# Recognizing a helix and a charged loop on S100-B

This site on protein S100-B from Lates posed a mixed chemical problem. A helix offered mostly small or nonpolar side chains, followed by a stretch crowded with acids and bases. An antibody Fv had to cover the first surface while satisfying the polar groups of the second. All structures and effects described here were predicted, and none rests on a binding measurement.

Target sequence: MTDLETSMATIIAVFQKYSEREGDKHKLKKSELKDLLNDELPELMAHVKDQATLDSLMESLDTDGDAECDFQEFMTFISMVTVCCHEFFEHEDE

Starting Fv: VH: QVQLVQSGAEVKKPGASVKVSCKASGYNFLTAKVNWVRQAPGQGLEWMGWIFANNDHANYAQKVQGRVTMTADTSTSTAYMDLRSLRSDDTAVYYCAREDLLGEFTGAYGMDVWGQGTTVTVSS VL: DIVMTQTPLSLSVTPGQPASISCKSSQSLLGSDGKNDLYWYLQKPGQPPQLLIYEASNRASGVPDRFSGSGSGTDFTLKISRVEAEDVGIYYCMQDKFFPATFGQGTKVEIK

Folding the sequences together gives this model.
Amino acid sequence: MTDLETSMATIIAVFQKYSEREGDKHKLKKSELKDLLNDELPELMAHVKDQATLDSLMESLDTDGDAECDFQEFMTFISMVTVCCHEFFEHEDE
Amino acid sequence: QVQLVQSGAEVKKPGASVKVSCKASGYNFLTAKVNWVRQAPGQGLEWMGWIFANNDHANYAQKVQGRVTMTADTSTSTAYMDLRSLRSDDTAVYYCAREDLLGEFTGAYGMDVWGQGTTVTVSS
Amino acid sequence: DIVMTQTPLSLSVTPGQPASISCKSSQSLLGSDGKNDLYWYLQKPGQPPQLLIYEASNRASGVPDRFSGSGSGTDFTLKISRVEAEDVGIYYCMQDKFFPATFGQGTKVEIK
């Protein structure tokens, strides 16, 4: 088994844990997304200090305006955060 | 070879608990969910929930919510289903079935491998 | 919960003749990716279920080509082009688009 494959499966499983509460299991409702962020990304959420920043984050995850987040939108967010973290590390090394 | 081997039959009284084991071999236990499906005598199949072993996350069908706990031991590649406060209508064959979350790359789709089943009989 | 309705509930077939099983869901199973989260399982006597068809129309590994699945949205069909003695058992459709996953009530196929 590989760390990357296990990590990919874990990301999928985390999404499903919150999206599979009722209805269409391929969509996260806004409340489910908020629960996911608070429970699975507590360090990220701890650095969000104001409501306007949180509202902006939640709006960016709902790109079609239906108050739901699909897996592709979720992965776009994960990618953005991961890239930001990686770029911070690169600047630290310089 | 991919294989799920379940624990043996159980006879229980109403109000007791049962814990069924499901030992996995031949695949990556950490990239797959283990589903639990039961079948009462002469009846159809009823999905109960799943456990994802890598992070111990589980989802349960609402009908069994509050009475079931699904767990996994990654060191032994074994999933467990613990059903409490047993009633006579919990009498069934209980199956575990793997669902590979990376199935698109491995050619494994849906619940493609099932255990042999564990008969649980609840009677006074 | 999504109701999966199978017809017929029982089917007696002369060996070598075709069989057809209908499965209807109470809501569309068609996803935005164009795939239907509809599965067919066969439970042979005394055995656990085995996967036959995934995503409405794809045969699982090792499944003979006499089995075919079709349909989209709410209406699905499993066909067996020539029923053999080993095909005896109970056939279930299952949806996995909506939580919780739900099965049809089953279609018993027998040889007459």

Heavy- and light-chain residues carry the prefixes H: and L:, target residues carry none, and numbering is sequential along each chain. Initially the heavy chain covered the target from M1 along the helix to E20, while the light chain mainly met the loop from G23 to H26. Each mutant was built on, and compared with, the best design so far, called the template.

## 1. H:T31I, H:N59I, L:D37N and L:D96T

This mutant ranked lower than the starting design. H:I31 added M1 to its contact with A9, but the other swaps removed polar links: H:N59 to the K17 backbone, L:D37 to H26, and the salt bridge from L:D96 to K25. Together these losses probably outweighed the extra nonpolar contact.

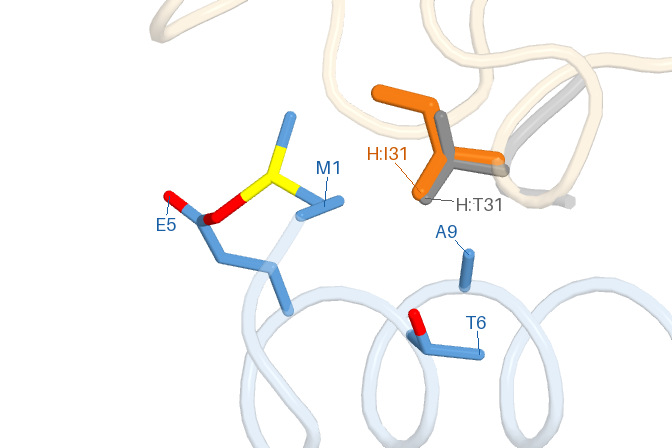
H:T31I near M1 and A9, with the old side chain gray, the new one orange and target residues blue. Throughout, dashed lines are the polar contacts of just the one model drawn; the text counts only contacts that most of the models share.

## 2. H:L30Y and H:L102E

The predicted effect was strongly negative. H:L30 had rested on M1, and H:L102 on E5, M8 and A9, but the mutant could not be placed reliably. A carboxylate beside E5, on an otherwise nonpolar patch, was a plausible cause.

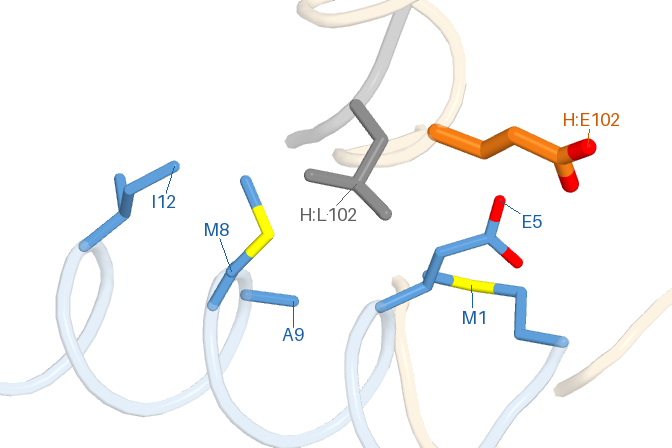
H:L102E with E5, M8, A9 and I12.

## 3. H:L30Y and L:D37L

The pair scored about level with the template. Tyrosine kept the M1 contact, which cast suspicion on H:L102E in the previous mutant. Leucine could not hydrogen-bond to H26, and L:D96 and L:K97 each lost a link to the target loop. The contacts did not explain why this cost so little.

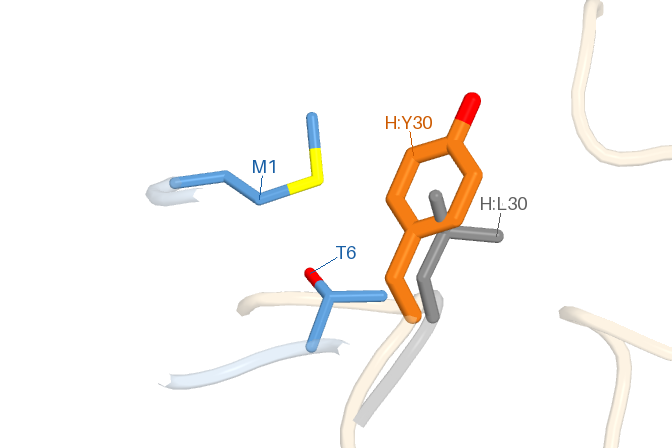
H:L30Y beside M1 and T6.

## 4. H:L30F, H:N54G, H:L101I and H:F105H

The mutant ranked lower. Its position on the target was uncertain, so only the old contacts offered clues. Glycine removed the side chain that had hydrogen-bonded to T10, and isoleucine's earlier branching may have suited A9, I12 and A13 less well than leucine. The swaps facing M1 and M8 could also have contributed.

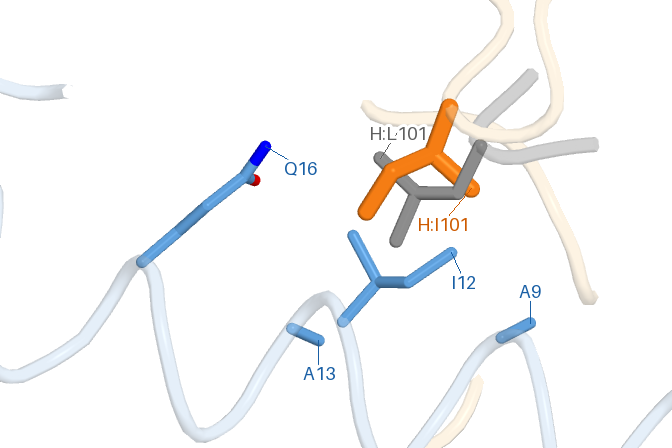
H:L101I with A9, I12, A13 and Q16.

## 5. H:F105L

The modelled interaction was essentially unchanged. Phenylalanine had only grazed M8, and leucine found no lasting partner, while H:T31 gained contact with M1. The ring apparently contributed little in this template.

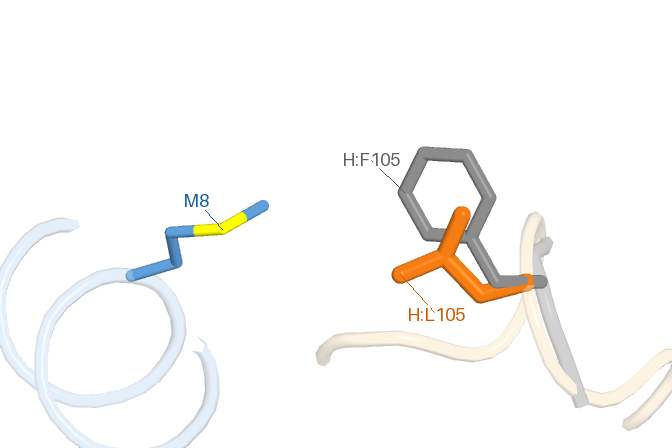
H:F105L near M8.

## 6. H:N55I and L:F98I

This mutant was expected to be a stronger binder and became the template. Asparagine had hovered near T10 and V14, whereas isoleucine lay against A13 and V14, a nonpolar patch suited to an aliphatic side chain. H:L30 also reached T6. L:I98 kept G23 but lost D24, so the heavy-chain swap seemed the likelier, though unproven, source of the gain.

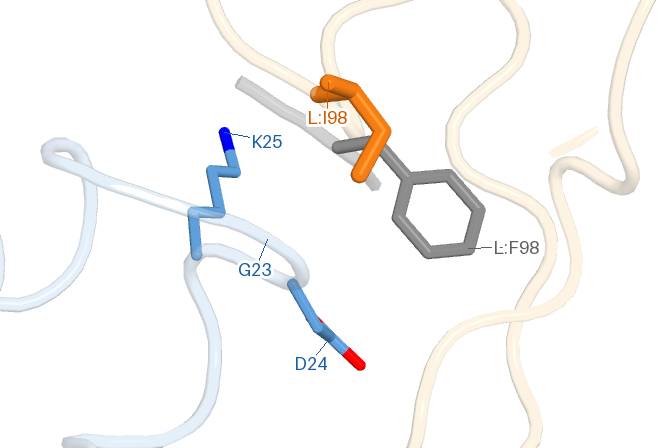
L:F98I beside G23, D24 and K25.

## 7. L:S32G

The predicted effect was positive, and the swap was carried forward. Serine had merely brushed K27, while glycine made a backbone hydrogen bond to D24, a plausible reason for the improvement. The heavy chain shifted too: H:N54 exchanged T10 for the A9 backbone, H:F52 moved from A9 and T10 toward Q16, and H:I55 reached K17.

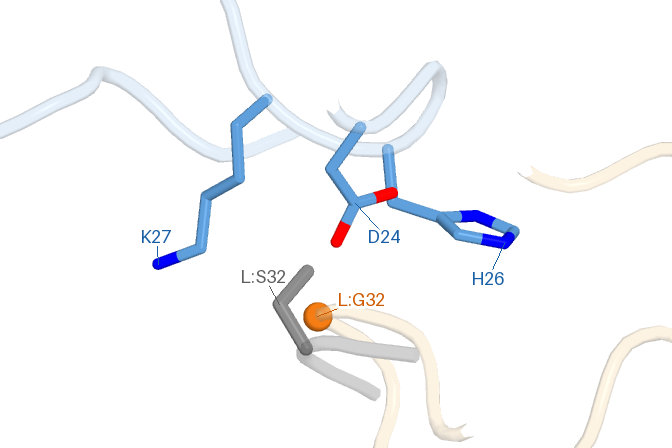
L:S32G with D24, H26 and K27.

## 8. H:F52L, H:L101F, L:G32R and L:D37E

The mutant scored far below the template. No dependable binding geometry emerged. The swaps altered side-chain shape against the helix (A9, I12, A13 and Q16) and changed residues hydrogen-bonded to D24 and H26. With both halves of the site disturbed, no single swap could be blamed.

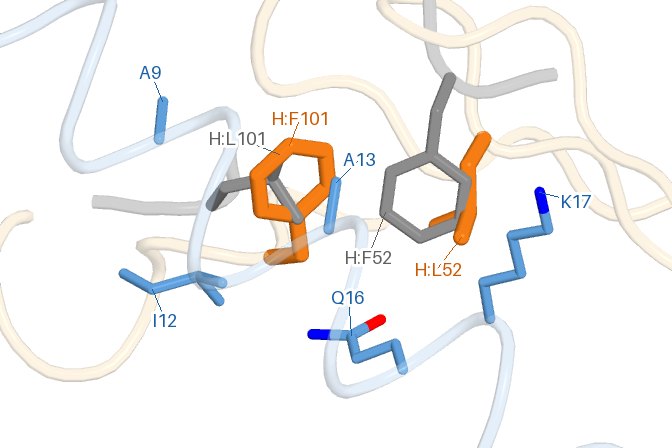
H:L101F and H:F52L along the helix from A9 to K17.

## 9. H:I55S

The modelled interaction got weaker. Isoleucine had covered A13, V14 and K17, but the small, polar serine only skimmed T10. H:F52 slid back toward A9 and T10, and H:N54 lost its bond to the A9 backbone. This single swap supported the value of nonpolar bulk at H:55.

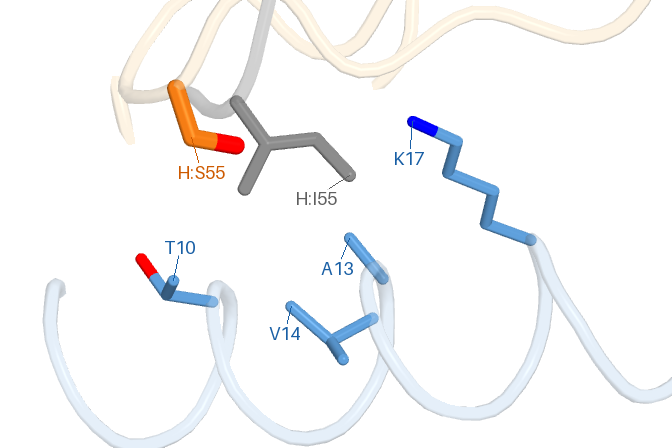
H:I55S with T10, A13, V14 and K17.

## 10. L:I98T

The ranking hardly moved. Isoleucine had leaned on G23, and the smaller threonine scarcely reached it. That contact appeared to carry little weight.

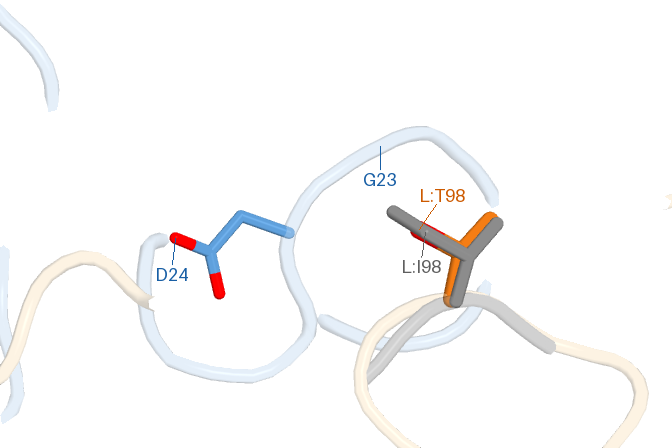
L:I98T near G23 and D24.

## 11. L:D33R

This mutant was expected to be a weaker binder. Aspartate had sat against H26, while arginine found no stable partner, and the neighbouring L:G32 lost its bond to D24. A long cation may have been ill suited to a loop bearing K25 and K27. A salt bridge gained between H:K33 and E20 did not compensate.

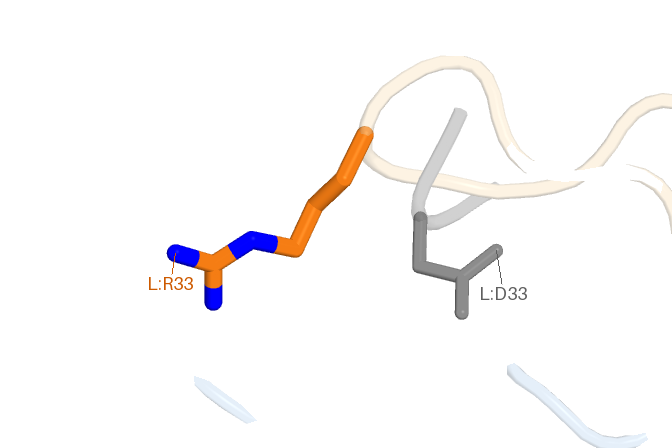
L:D33R, with the old binder laid onto the new pose and no target residue close enough to draw.

## 12. H:T31N, H:F52W, H:N54E and L:F99L

The mutant ranked much lower. H:N31 and L:L99 kept their respective contacts with A9 and E20, but tryptophan lay over A9, T10 and A13 and left Q16. H:E54 lost the bond to the A9 backbone, H:W50 its bond to E20, and H:I55 its hold on V14. The larger ring and new charge may have displaced this heavy-chain loop.

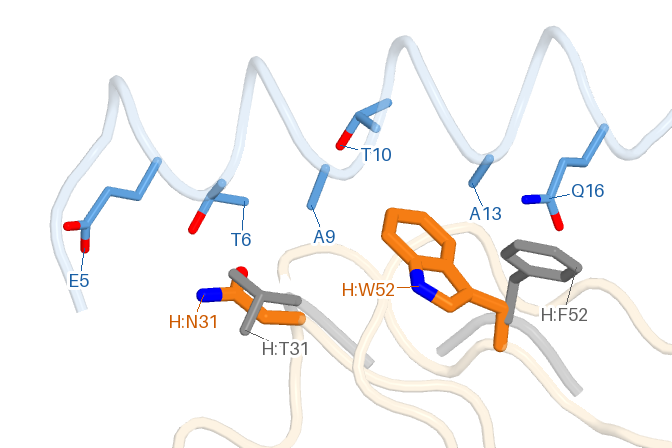
H:F52W and H:T31N along the helix from E5 to Q16.

## 13. H:N54T

Threonine scored below asparagine. It hydrogen-bonded to T10 instead of the A9 backbone, perhaps because it was too short to reproduce the amide's reach. Across the interface, L:G32 lost D24 and L:D33 lost H26, suggesting that the new partner came at a cost to the overall fit.

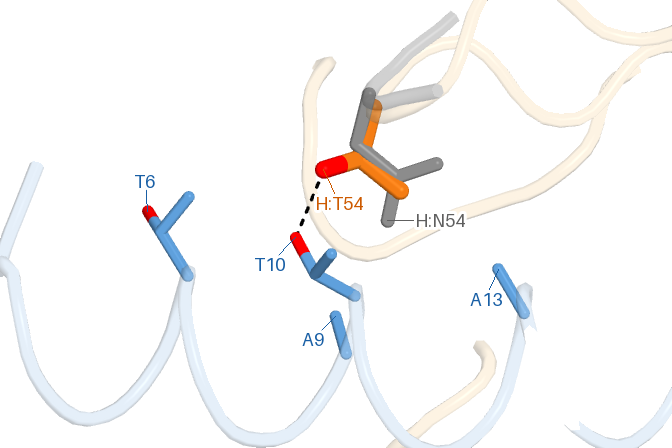
H:N54T with T6, A9, T10 and A13.

## 14. L:G32R

The modelled interaction became much weaker. Arginine formed salt bridges with D64, D66 and D70, outside the original site, but approached the positive K27 and gave up the backbone bond to D24. L:D33 also left H26. The acidic cluster may have drawn the binder out of register, and this swap alone might account for the outcome of mutant 8.

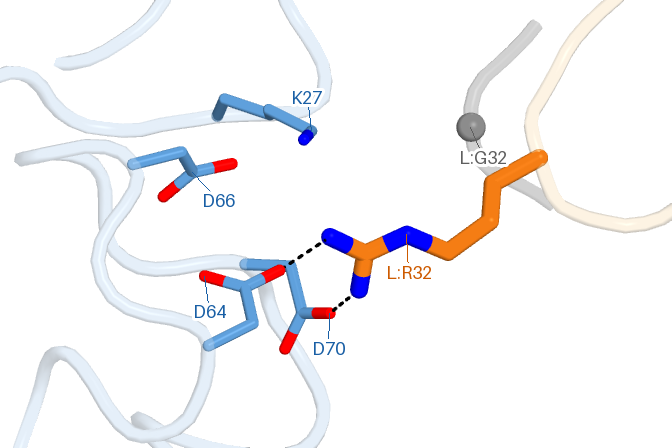
L:G32R with K27, D64, D66 and D70, the old binder laid onto the new pose.

## 15. H:L30K and H:F52L

The predicted effect was negative. Lysine gave up leucine's contacts with M1 and T6 and only brushed A9. H:L52 kept A13 but traded Q16 for K17, and H:I55 lost V14. Although H:K33 gained a salt bridge to E20, poorer nonpolar coverage of the helix probably dominated.

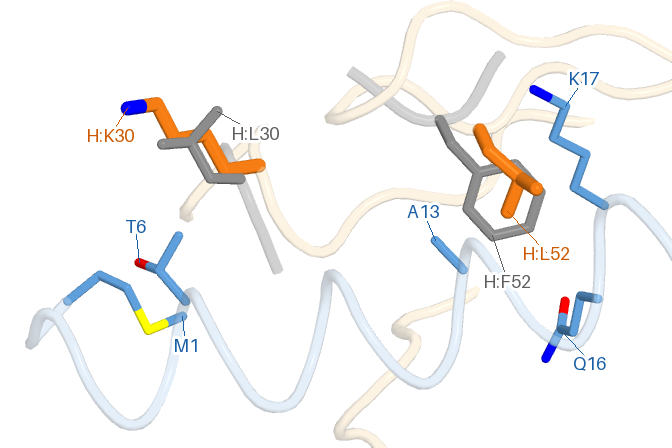
H:F52L and H:L30K with M1, T6, A13, Q16 and K17.

## 16. H:W50H, H:H57Y, L:K97L and L:I98F

This mutant ranked higher and became the template. H:H50 preserved the hydrogen bond to E20 with a smaller ring, while H:Y57 stayed against K17 and added its own bond to E20. L:L97 kept the D24 contact and the backbone bond to K25, neither of which required a charge. The restored L:F98 covered D24 as well as G23. Tyrosine's double role was an attractive explanation, but no swap was tested alone.

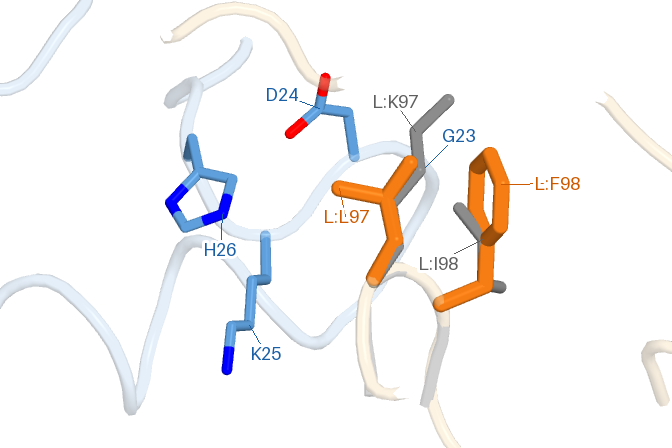
L:K97L and L:I98F beside G23, D24, K25 and H26.

## 17. L:G32I

Isoleucine ranked about equal to glycine and was not kept. It preserved the backbone bond to D24 and added contacts with D24, H26 and K27, while H:F105 lost M8. The position evidently had room for bulk, so the backbone bond seemed to matter more than small size.

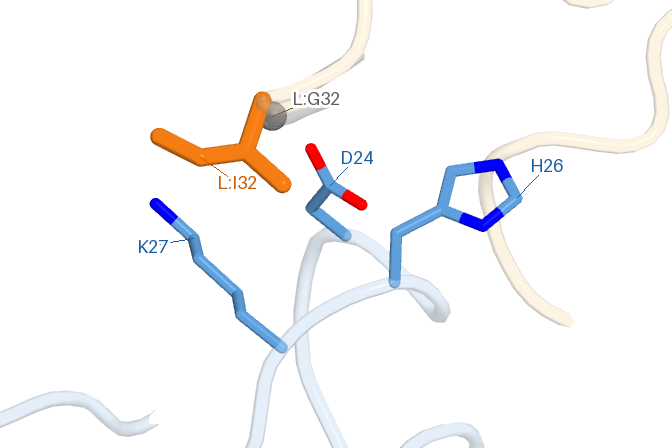
L:G32I with D24, H26 and K27.

## 18. H:N54I, H:Y57E, H:L102M and L:F99N

The mutant scored below the template. H:I54 touched T6, A9 and T10 but lost the hydrogen bond to A9. H:E57 exchanged the E20 bond for a salt bridge with K17, at the price of approaching the negative E40. Methionine kept A9 but not E5 or M8, and L:N99 largely uncovered E20. These combined losses apparently outweighed the new ion pair.

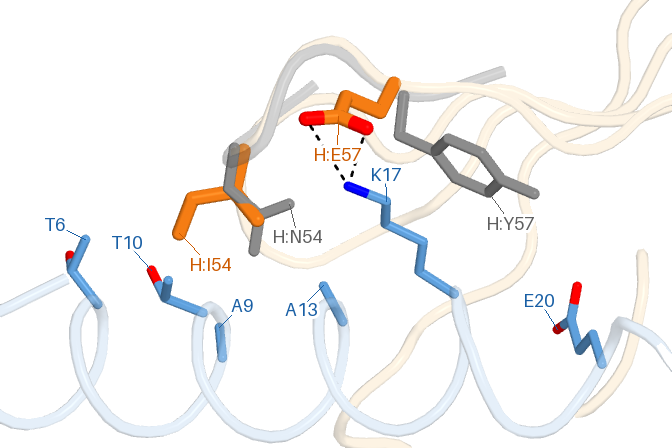
H:N54I and H:Y57E with T6, A9, T10, A13, K17 and E20.

## What the target asked of a binder

The best design was mutant 16, which ranked far higher than the start and had a confidently predicted interface. It carried H:W50H, H:N55I, H:H57Y, L:S32G and L:K97L.

Final Fv: VH: QVQLVQSGAEVKKPGASVKVSCKASGYNFLTAKVNWVRQAPGQGLEWMGHIFANIDYANYAQKVQGRVTMTADTSTSTAYMDLRSLRSDDTAVYYCAREDLLGEFTGAYGMDVWGQGTTVTVSS VL: DIVMTQTPLSLSVTPGQPASISCKSSQSLLGGDGKNDLYWYLQKPGQPPQLLIYEASNRASGVPDRFSGSGSGTDFTLKISRVEAEDVGIYYCMQDLFFPATFGQGTKVEIK

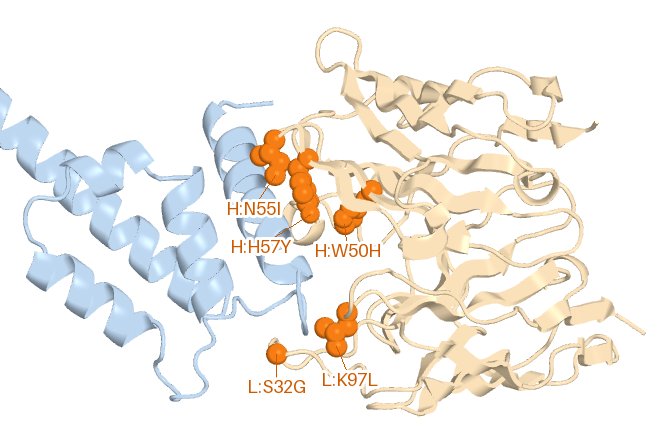
The final complex, with the target pale blue, the binder pale orange and side chains that differ from the start as orange spheres.

Along the helix, the predictions favored nonpolar coverage, most clearly isoleucine at H:55 against A13, V14 and K17. The best design also retained H:F52 and the leucines at H:30, H:101 and H:102, though these were only changed in combination. Asparagine was preferred at H:54, where it bonded to the A9 backbone. E20 was served by neutral hydrogen-bond donors at H:50, H:57 and H:59, with L:F99 alongside.

At the loop, the favored arrangement used backbone bonds from L:32 to D24 and from L:97 to K25, with L:D96 pairing with K25 and L:D33 meeting H26. L:98 and H:105 tolerated smaller side chains. The predictions argued against arginine at L:32 or L:33, serine at H:55, threonine at H:54 and, less directly, an acid at H:102. New salt bridges repeatedly failed to pay for lost nonpolar contacts and backbone hydrogen bonds.